The target is a rhodanese domain-containing protein from a viral metagenome, and the sequence used here may be just one domain of it.

Target sequence: MGNSQSVTKINFEDVQFAINTKQYILINTLGDGDQDCLIHGTINAMQEVDLFTNLIKKDNKNIRIIVYGRNCADDKLSTKVKQLADLGFYNVYVYVGGLFEWMLLQDIYGSKEFPTTKKEVDFLKYNSKKRLNVNLMLE

The starting binder is a helical minibinder of 64 residues: MSEREKLIAELKKMYEELKVLAREKGNEKMLEAIEALFNQYMNAGTYEELKRLFKIIEAALEKL

The two are predicted to dock like this:
């Protein structure tokens, strides 16, 4: 019984708030091989199973969770939110801008305002790549 | 004109200013990144998403 259509979308200021208050679990959809640079405080994807198994065993499902992907075109967010809802986690927030937006904002405002687990100066690597003639669709 | 339409008009103006300044400064990374966000939000962004884009472009202009 999924609740995916009711998921709350948050902005970068909300993510900054969540980092500073430390009352949110941050997780990502980037993939196991792409965990080197994450928004500060993000749980490594390889540790997620253990984390959520423990939360389920303790029936601690009121916990607040933020999910983000690589960029705003990330197609894994809705699936992740549905999986969390199926497990009984409904306090789920989605940062749509994703790591791309965060890294762009880090370049603009600095790493103190937009902290990450590692410095990565090539933030364009997180932008979605249009592989097929998107530039030819219309003038 | 609605508040959303006014914001879109302001966003387009600021975006053109950013393109000129970024090219003048040679900051192609910033230009490409902002263009990506602009195109994504201008097609389907909510009013709140457009206000967020406004803040980002404003800050980028200040950095340049």
């Amino acid at each position: 019984m999924g609740n995916s259509q009711s998921v709350t979308k948050i902005n970068f200021e909300d993510v900054q708030f969540a980092i500073n208050t430390k009352q949110y679990i941050l997780i990502n959809t980037l993939g196991d091989g792409d965990q080197d640079c994450l928004i500060h405080g993000t749980i490594n994807a390889m540790q997620e199973v253990d984390l959520f198994t423990n939360l389920i065993k303790k029936d601690n499902k009121n916990i607040r969770i933020i999910v983000y992907g690589r960029n705003c075109a990330d197609d894994k967010l809705s699936t992740k939110v549905k999986q969390l809802a199926d497990l009984g986690f409904y306090n789920v927030y989605v940062y749509v801008g994703g790591l791309f937006e965060w890294m762009l904002l880090q370049d603009i405002y600095g790493s103190k305002e937009f902290p990450t687990t590692k410095k990565e100066v090539d933030f364009l690597k997180y932008n979605s790549k249009k592989r097929l003639n998107v530039n030819l669709m219309l003038e | 004109m609605s508040e959303r339409e006014k914001l879109i008009a302001e966003l387009k103006k600021m975006y053109e200013e950013l393109k000129v300044l970024a090219r003048e400064k040679g900051n192609e990374k910033m230009l490409e990144a902002i263009e990506a966000l602009f195109n994504q939000y201008m097609n389907a962004g909510t009013y709140e998403e457009l206000k967020r884009l406004f803040k980002i472009i404003e800050a980028a202009l200040e950095k340049l």

The site centres on a helical stretch of the target that includes F100, E101, L104, L105, I108 and Y109. Around it lie F12 and E13, a loop bearing N71 and C72, and the segment from V121 to S128. The binder faces this surface with its second and third helices.

All structures and changes in binding described here come from prediction, not from measurement. Each design makes one change to the parent, meaning the best binder so far, and is compared with it.

## Design 1: position 30

Changing M to E at position 30, in the binder's second helix, is predicted to be deleterious. In the parent, M30 rests against the target's I108. With glutamate the model finds no reliable binding pose, perhaps because a charge is costly to bury against that hydrophobic side chain. M30 stays.

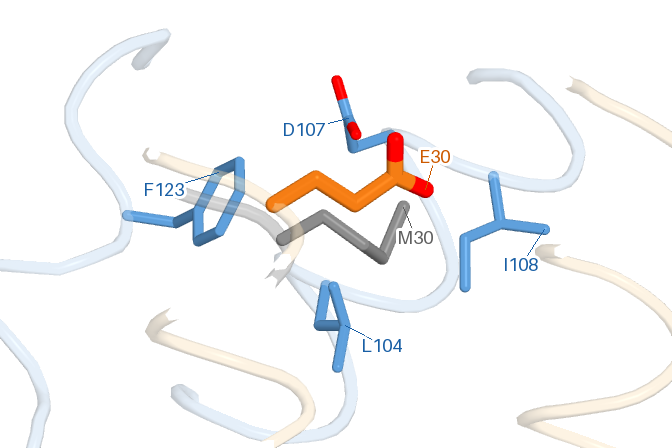
M to E at position 30, with the old side chain in gray, the new one in orange, and target residues L104, D107, I108 and F123 in blue. Dashes in these pictures mark polar contacts in a single prediction; only those that persist from model to model count as bonds in the text.

## Design 2: position 55

K to R at position 55, in the third helix, is predicted to be neutral. Lysine forms a salt bridge with the target's E13, and arginine does the same. Either positive group seems to serve, and the parent keeps K55.

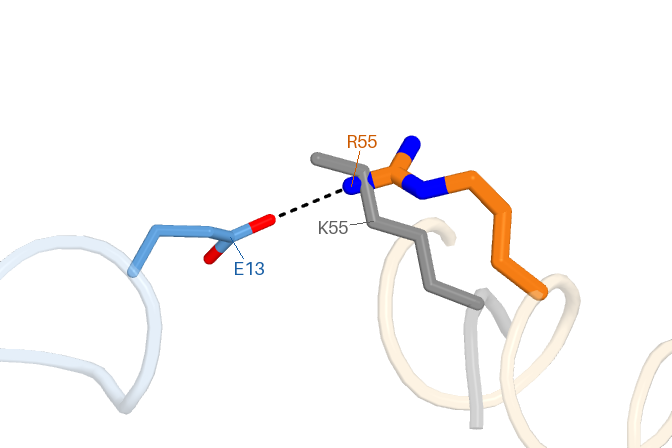
K to R at position 55, shown with target residue E13.

## Design 3: position 29

With K to Y at position 29, the modelled interaction gets much weaker. K29, in the second helix, lies along the target's F123 and L124 and hydrogen bonds to the backbone of V121. The tyrosine design cannot be placed on the target with confidence. A broad, rigid ring may not fit where a slender, flexible chain does. The change is dropped.

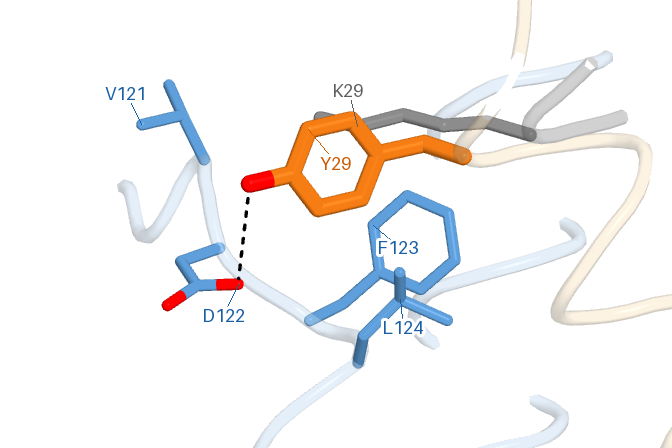
K to Y at position 29, beside target residues V121, D122, F123 and L124.

## Design 4: position 59

A to G at position 59 makes the binder far more likely to bind, by the model. A59, in the third helix, touches the target's Y109, whereas G59 hydrogen bonds to that residue through its backbone. Further along the helix, binder R52 gains a salt bridge with target E13, and binder K55 now leans on target F12.

Glycine usually destabilizes a helix, but here removing the methyl group may let the helix settle closer to the target. This design becomes the parent.

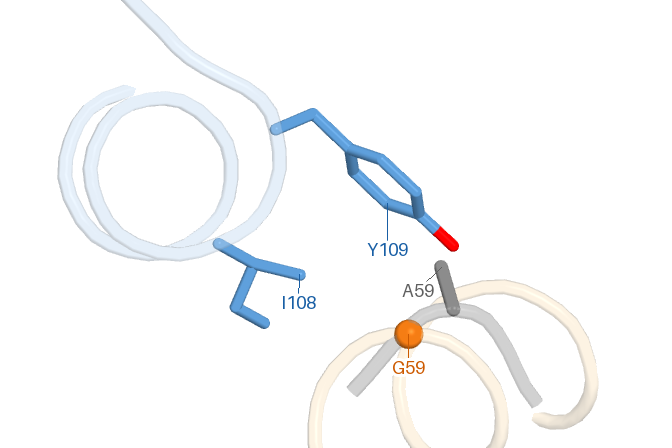
A to G at position 59, shown with target residues I108 and Y109.

## Design 5: position 46

The modelled interaction gets stronger with T to L at position 46, in the loop between the second and third helices. Threonine has no lasting contact with the target, while the larger, nonpolar leucine reaches its C72.

The pose also shifts. Binder Y41 joins in against C72, Q40 hydrogen bonds to target N127, and K29 forms a salt bridge with target D107. In exchange, binder A33 leaves target F100 and L104, and R52 leaves target N11. The benefit may come from this reseating as much as from the leucine's own contact. L46 is carried forward along with G59.

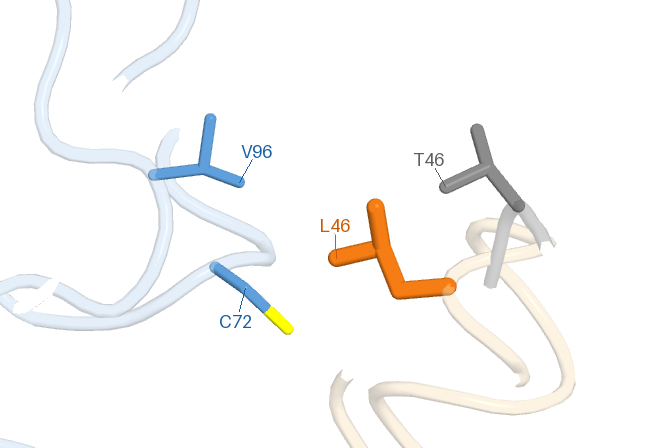
T to L at position 46, with the old binder laid onto the new pose near target residues C72 and V96.

## Design 6: position 32

E to K at position 32 leaves the modelled interaction about the same. Both side chains reach from the second helix to the target's L124. Since reversing the charge matters so little, the contact probably relies on the hydrocarbon stem they share. E32 is retained.

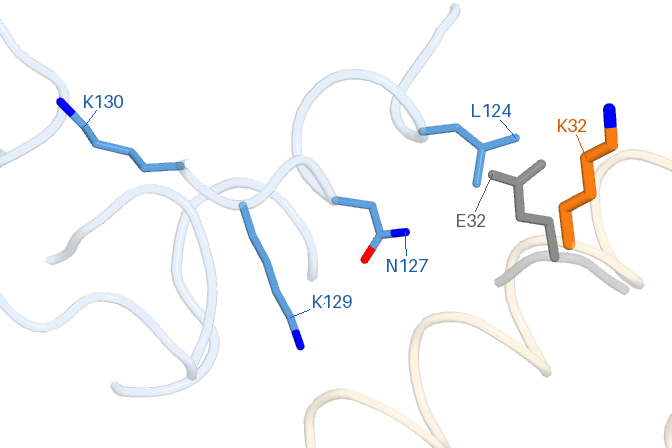
E to K at position 32, near target residues L124, N127, K129 and K130.

## Design 7: position 4

The change of R to E at position 4 is predicted to be neutral. This position is in the first helix, and neither residue makes a steady contact with the target, which fits the lack of effect. The parent is unchanged.

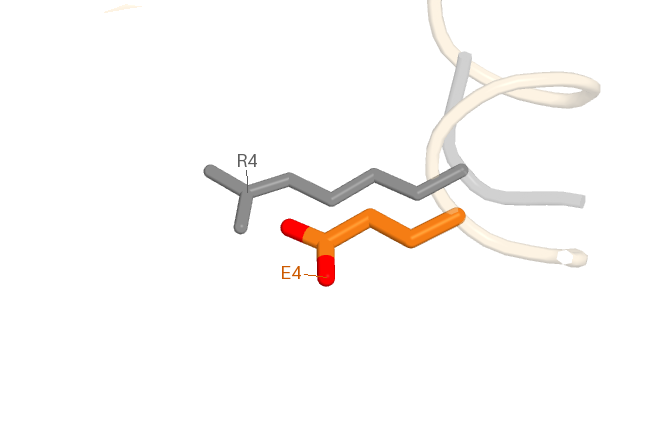
R to E at position 4, with no target residue close enough to be drawn.

## Design 8: position 36

With A to L at position 36, the binder is about as likely to bind as the parent, by the model. A36, in the second helix, sits against the target's F100. Leucine keeps that contact and extends to N127. There appears to be room for it, though a nonpolar group may gain little from touching a polar asparagine. A36 stays.

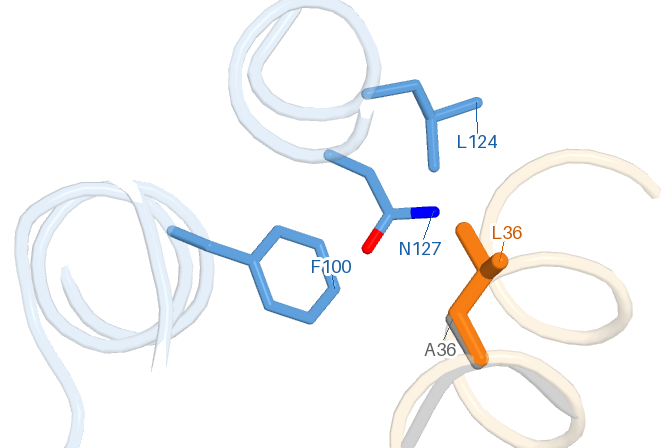
A to L at position 36, with target residues F100, L124 and N127.

## Design 9: position 40

Q to R at position 40 weakens the modelled interaction. From the second helix, Q40 nestles against the target's N71 and C72 and hydrogen bonds to N127. Arginine bonds to the backbone of N127 but gives up the contacts with N71 and C72, and binder A36 comes away from target F100. The broad guanidinium group probably fits this spot poorly, and the parent keeps glutamine.

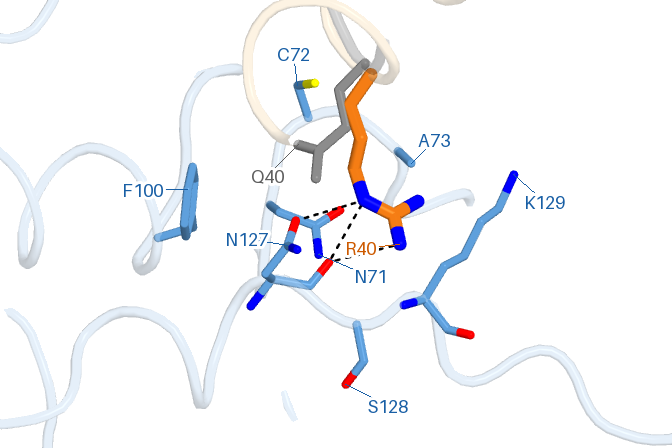
Q to R at position 40, among target residues N71, C72, A73, F100, N127, S128 and K129.

## Design 10: position 57

Changing I to M at position 57, in the third helix, is predicted to be neutral. Isoleucine only grazes the target's L104 and I108, while the longer methionine makes fuller contact with L104. That extra packing brings no clear predicted benefit, so I57 remains.

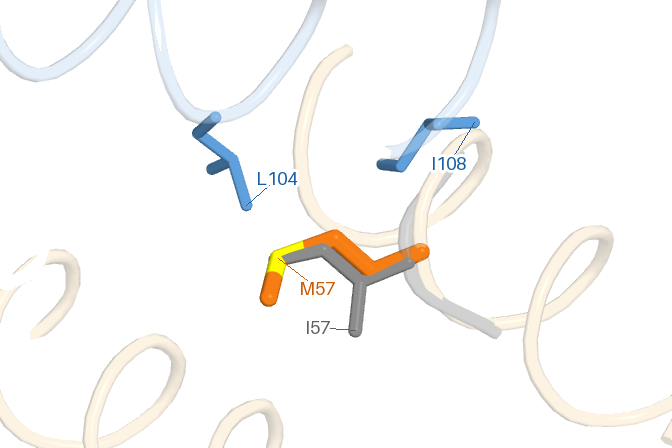
I to M at position 57, shown with target residues L104 and I108.

## Design 11: position 52

The modelled interaction holds steady with R to Y at position 52. R52, in the third helix, forms a salt bridge with the target's E13. Tyrosine hydrogen bonds to E13 instead and lays its ring against that residue and F12. These contacts plausibly make up for the lost charge pair. The change is not adopted.

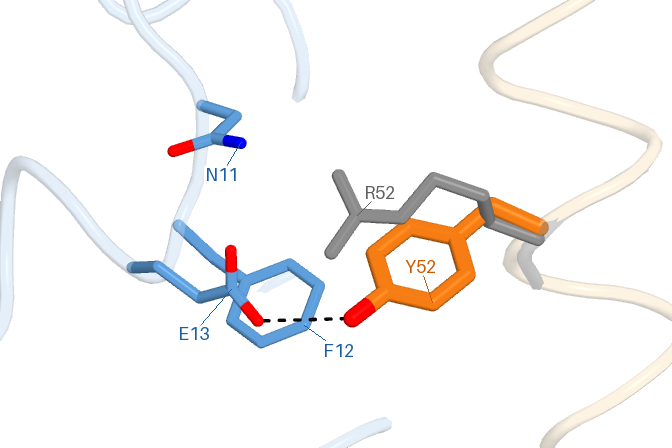
R to Y at position 52, beside target residues N11, F12 and E13.

## Design 12: position 37

L to A at position 37 makes the binder no more or less likely to bind, by the model. L37, in the second helix, covers the target's F100 and L104, whereas alanine just brushes F100.

Neighbouring binder residues adjust: A33 and L53 pick up target L104, and A36 reaches N127, although L53 lets go of E101 and L105. This repacking may explain why losing a central hydrophobic side chain is tolerated. The parent keeps L37.

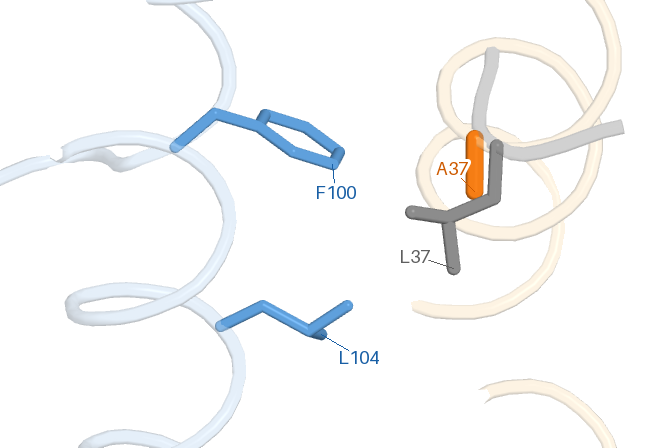
L to A at position 37, with target residues F100 and L104.

## Design 13: position 41

Y to L at position 41 is predicted to be deleterious. Y41, in the second helix, touches the target's C72 and hydrogen bonds to E101. Leucine still meets C72 but has no hydroxyl to offer the glutamate, and binder L46 loses its own contact with C72. Either loss could contribute, and hydrophobicity alone seems insufficient here. Y41 stays.

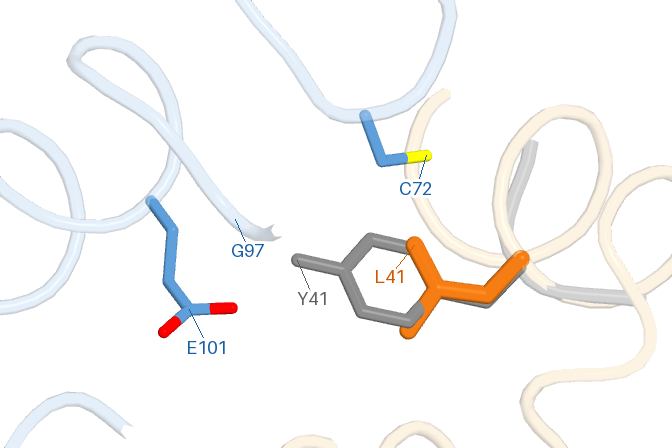
Y to L at position 41, near target residues C72, G97 and E101.

## Design 14: position 53

After L to W at position 53, the binder is far less likely to bind, by the model. L53, in the third helix, rests on the target's E101 and L105. Tryptophan keeps both and adds L104, while binder A33 gains L104 and R52 gains target F12.

However, binder M30 loses L104, and I56 loses L105 and I108. The large indole seems to wedge its neighbours away from the target's hydrophobic patch. The change is discarded.

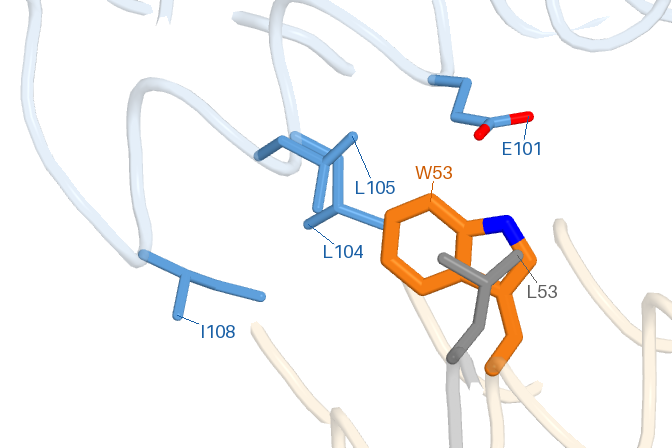
L to W at position 53, against target residues E101, L104, L105 and I108.

## Design 15: position 40

Q to K at position 40 is predicted to be neutral. Like glutamine, lysine lies against the target's N71 and C72 and hydrogen bonds to N127. A positive charge is therefore tolerated in the model, which suggests that arginine's difficulty in design 9 lies in its shape or size. Q40 remains in the parent.

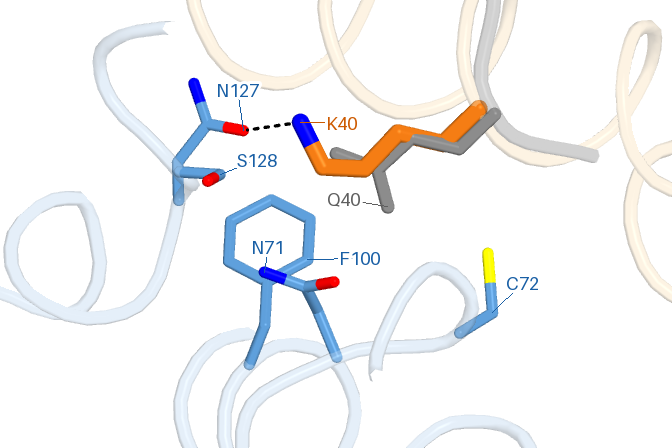
Q to K at position 40, with target residues N71, C72, F100, N127 and S128.

## Design 16: position 36

A to I at position 36 has little effect on the modelled interaction. Isoleucine keeps alanine's contact with the target's F100 and adds N127, just as leucine does in design 8. The position seems to accept extra aliphatic bulk without rewarding it, and alanine is kept.

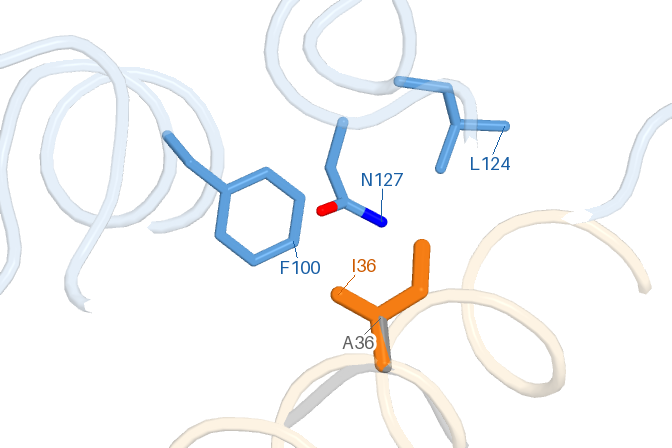
A to I at position 36, beside target residues F100, L124 and N127.

## Design 17: position 29

With K to Q at position 29, the binder is about as likely to bind as before, by the model. Glutamine gives up lysine's salt bridge with target D107 and its hydrogen bond to the V121 backbone, but stays on F123 and also touches L124. Taken with the tyrosine in design 3, this suggests that a slim, flexible side chain matters more here than charge. K29 stays.

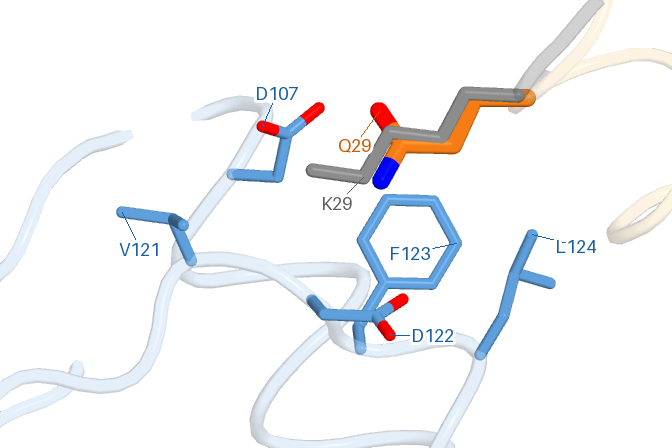
K to Q at position 29, among target residues D107, V121, D122, F123 and L124.

## Design 18: position 60

The change of A to V at position 60, in the third helix, is predicted to be neutral. Both residues meet the target's I108. With valine, binder K29 gains packing against target D107, while M30 loses L104 and I56 loses L105. The modest added bulk appears to be absorbed at little net cost. A60 is retained.

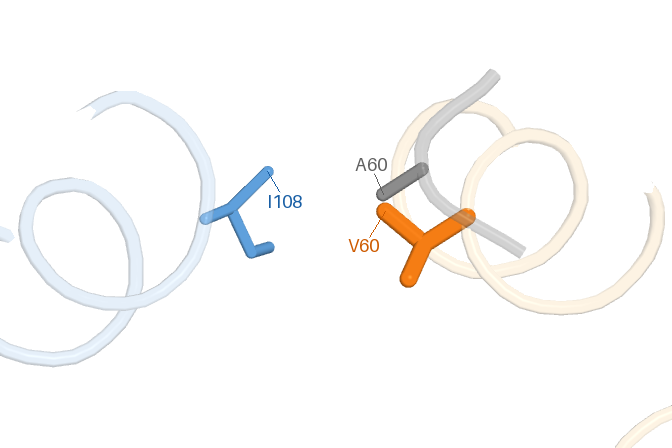
A to V at position 60, shown with target residue I108.

## Design 19: position 56

I to W at position 56 makes the modelled interaction much weaker. From the third helix, I56 fits among the target's F12, L105, I108 and Y109. Tryptophan keeps only the aromatic partners, F12 and Y109, and binder A60 also loses I108. The ring is probably too large for this hollow and holds the helix away from it. The parent keeps I56.

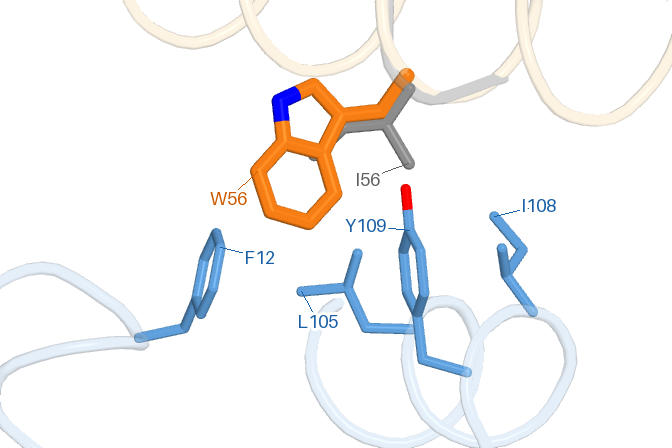
I to W at position 56, with target residues F12, L105, I108 and Y109.

## What the predictions favor

The best binder overall is design 5, which carries A to G at position 59 and T to L at position 46. By the model, it is far more likely to bind than the starting design, and its predicted interface is confident.

Final sequence: MSEREKLIAELKKMYEELKVLAREKGNEKMLEAIEALFNQYMNAGLYEELKRLFKIIEGALEKL

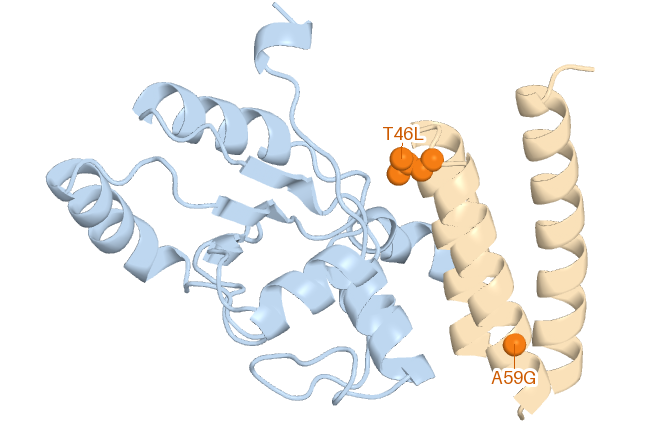
The whole final complex, with the target in pale blue, the binder in pale orange and the side chains that differ from the start as orange spheres.

The predictions favor medium-sized hydrophobic residues over the target's L104, L105 and I108, supplied by binder M30, L53 and I56, with I56 also reaching F12 and Y109. Glycine is preferred to alanine at position 59, although its backbone hydrogen bond to Y109 is not among the final contacts, so the likelier lasting advantage is its small size.

Around the target's C72, the model favors leucine at binder position 46 and a tyrosine at 41 that can also hydrogen bond to E101. Position 40 suits glutamine or lysine, which lie against N71 and C72 while bonding to N127. Position 29 likewise takes either of these flexible residues alongside target F123.

Other positions are more forgiving. Target E13 can be met by arginine or tyrosine at binder position 52, and the single changes tried at 4, 32, 36, 37, 55, 57 and 60 are all predicted to be neutral. The changes to avoid, by the model, are a negative charge at 30, arginine at 40, leucine in place of Y41 and, above all, bulky aromatic rings at 29, 53 and 56.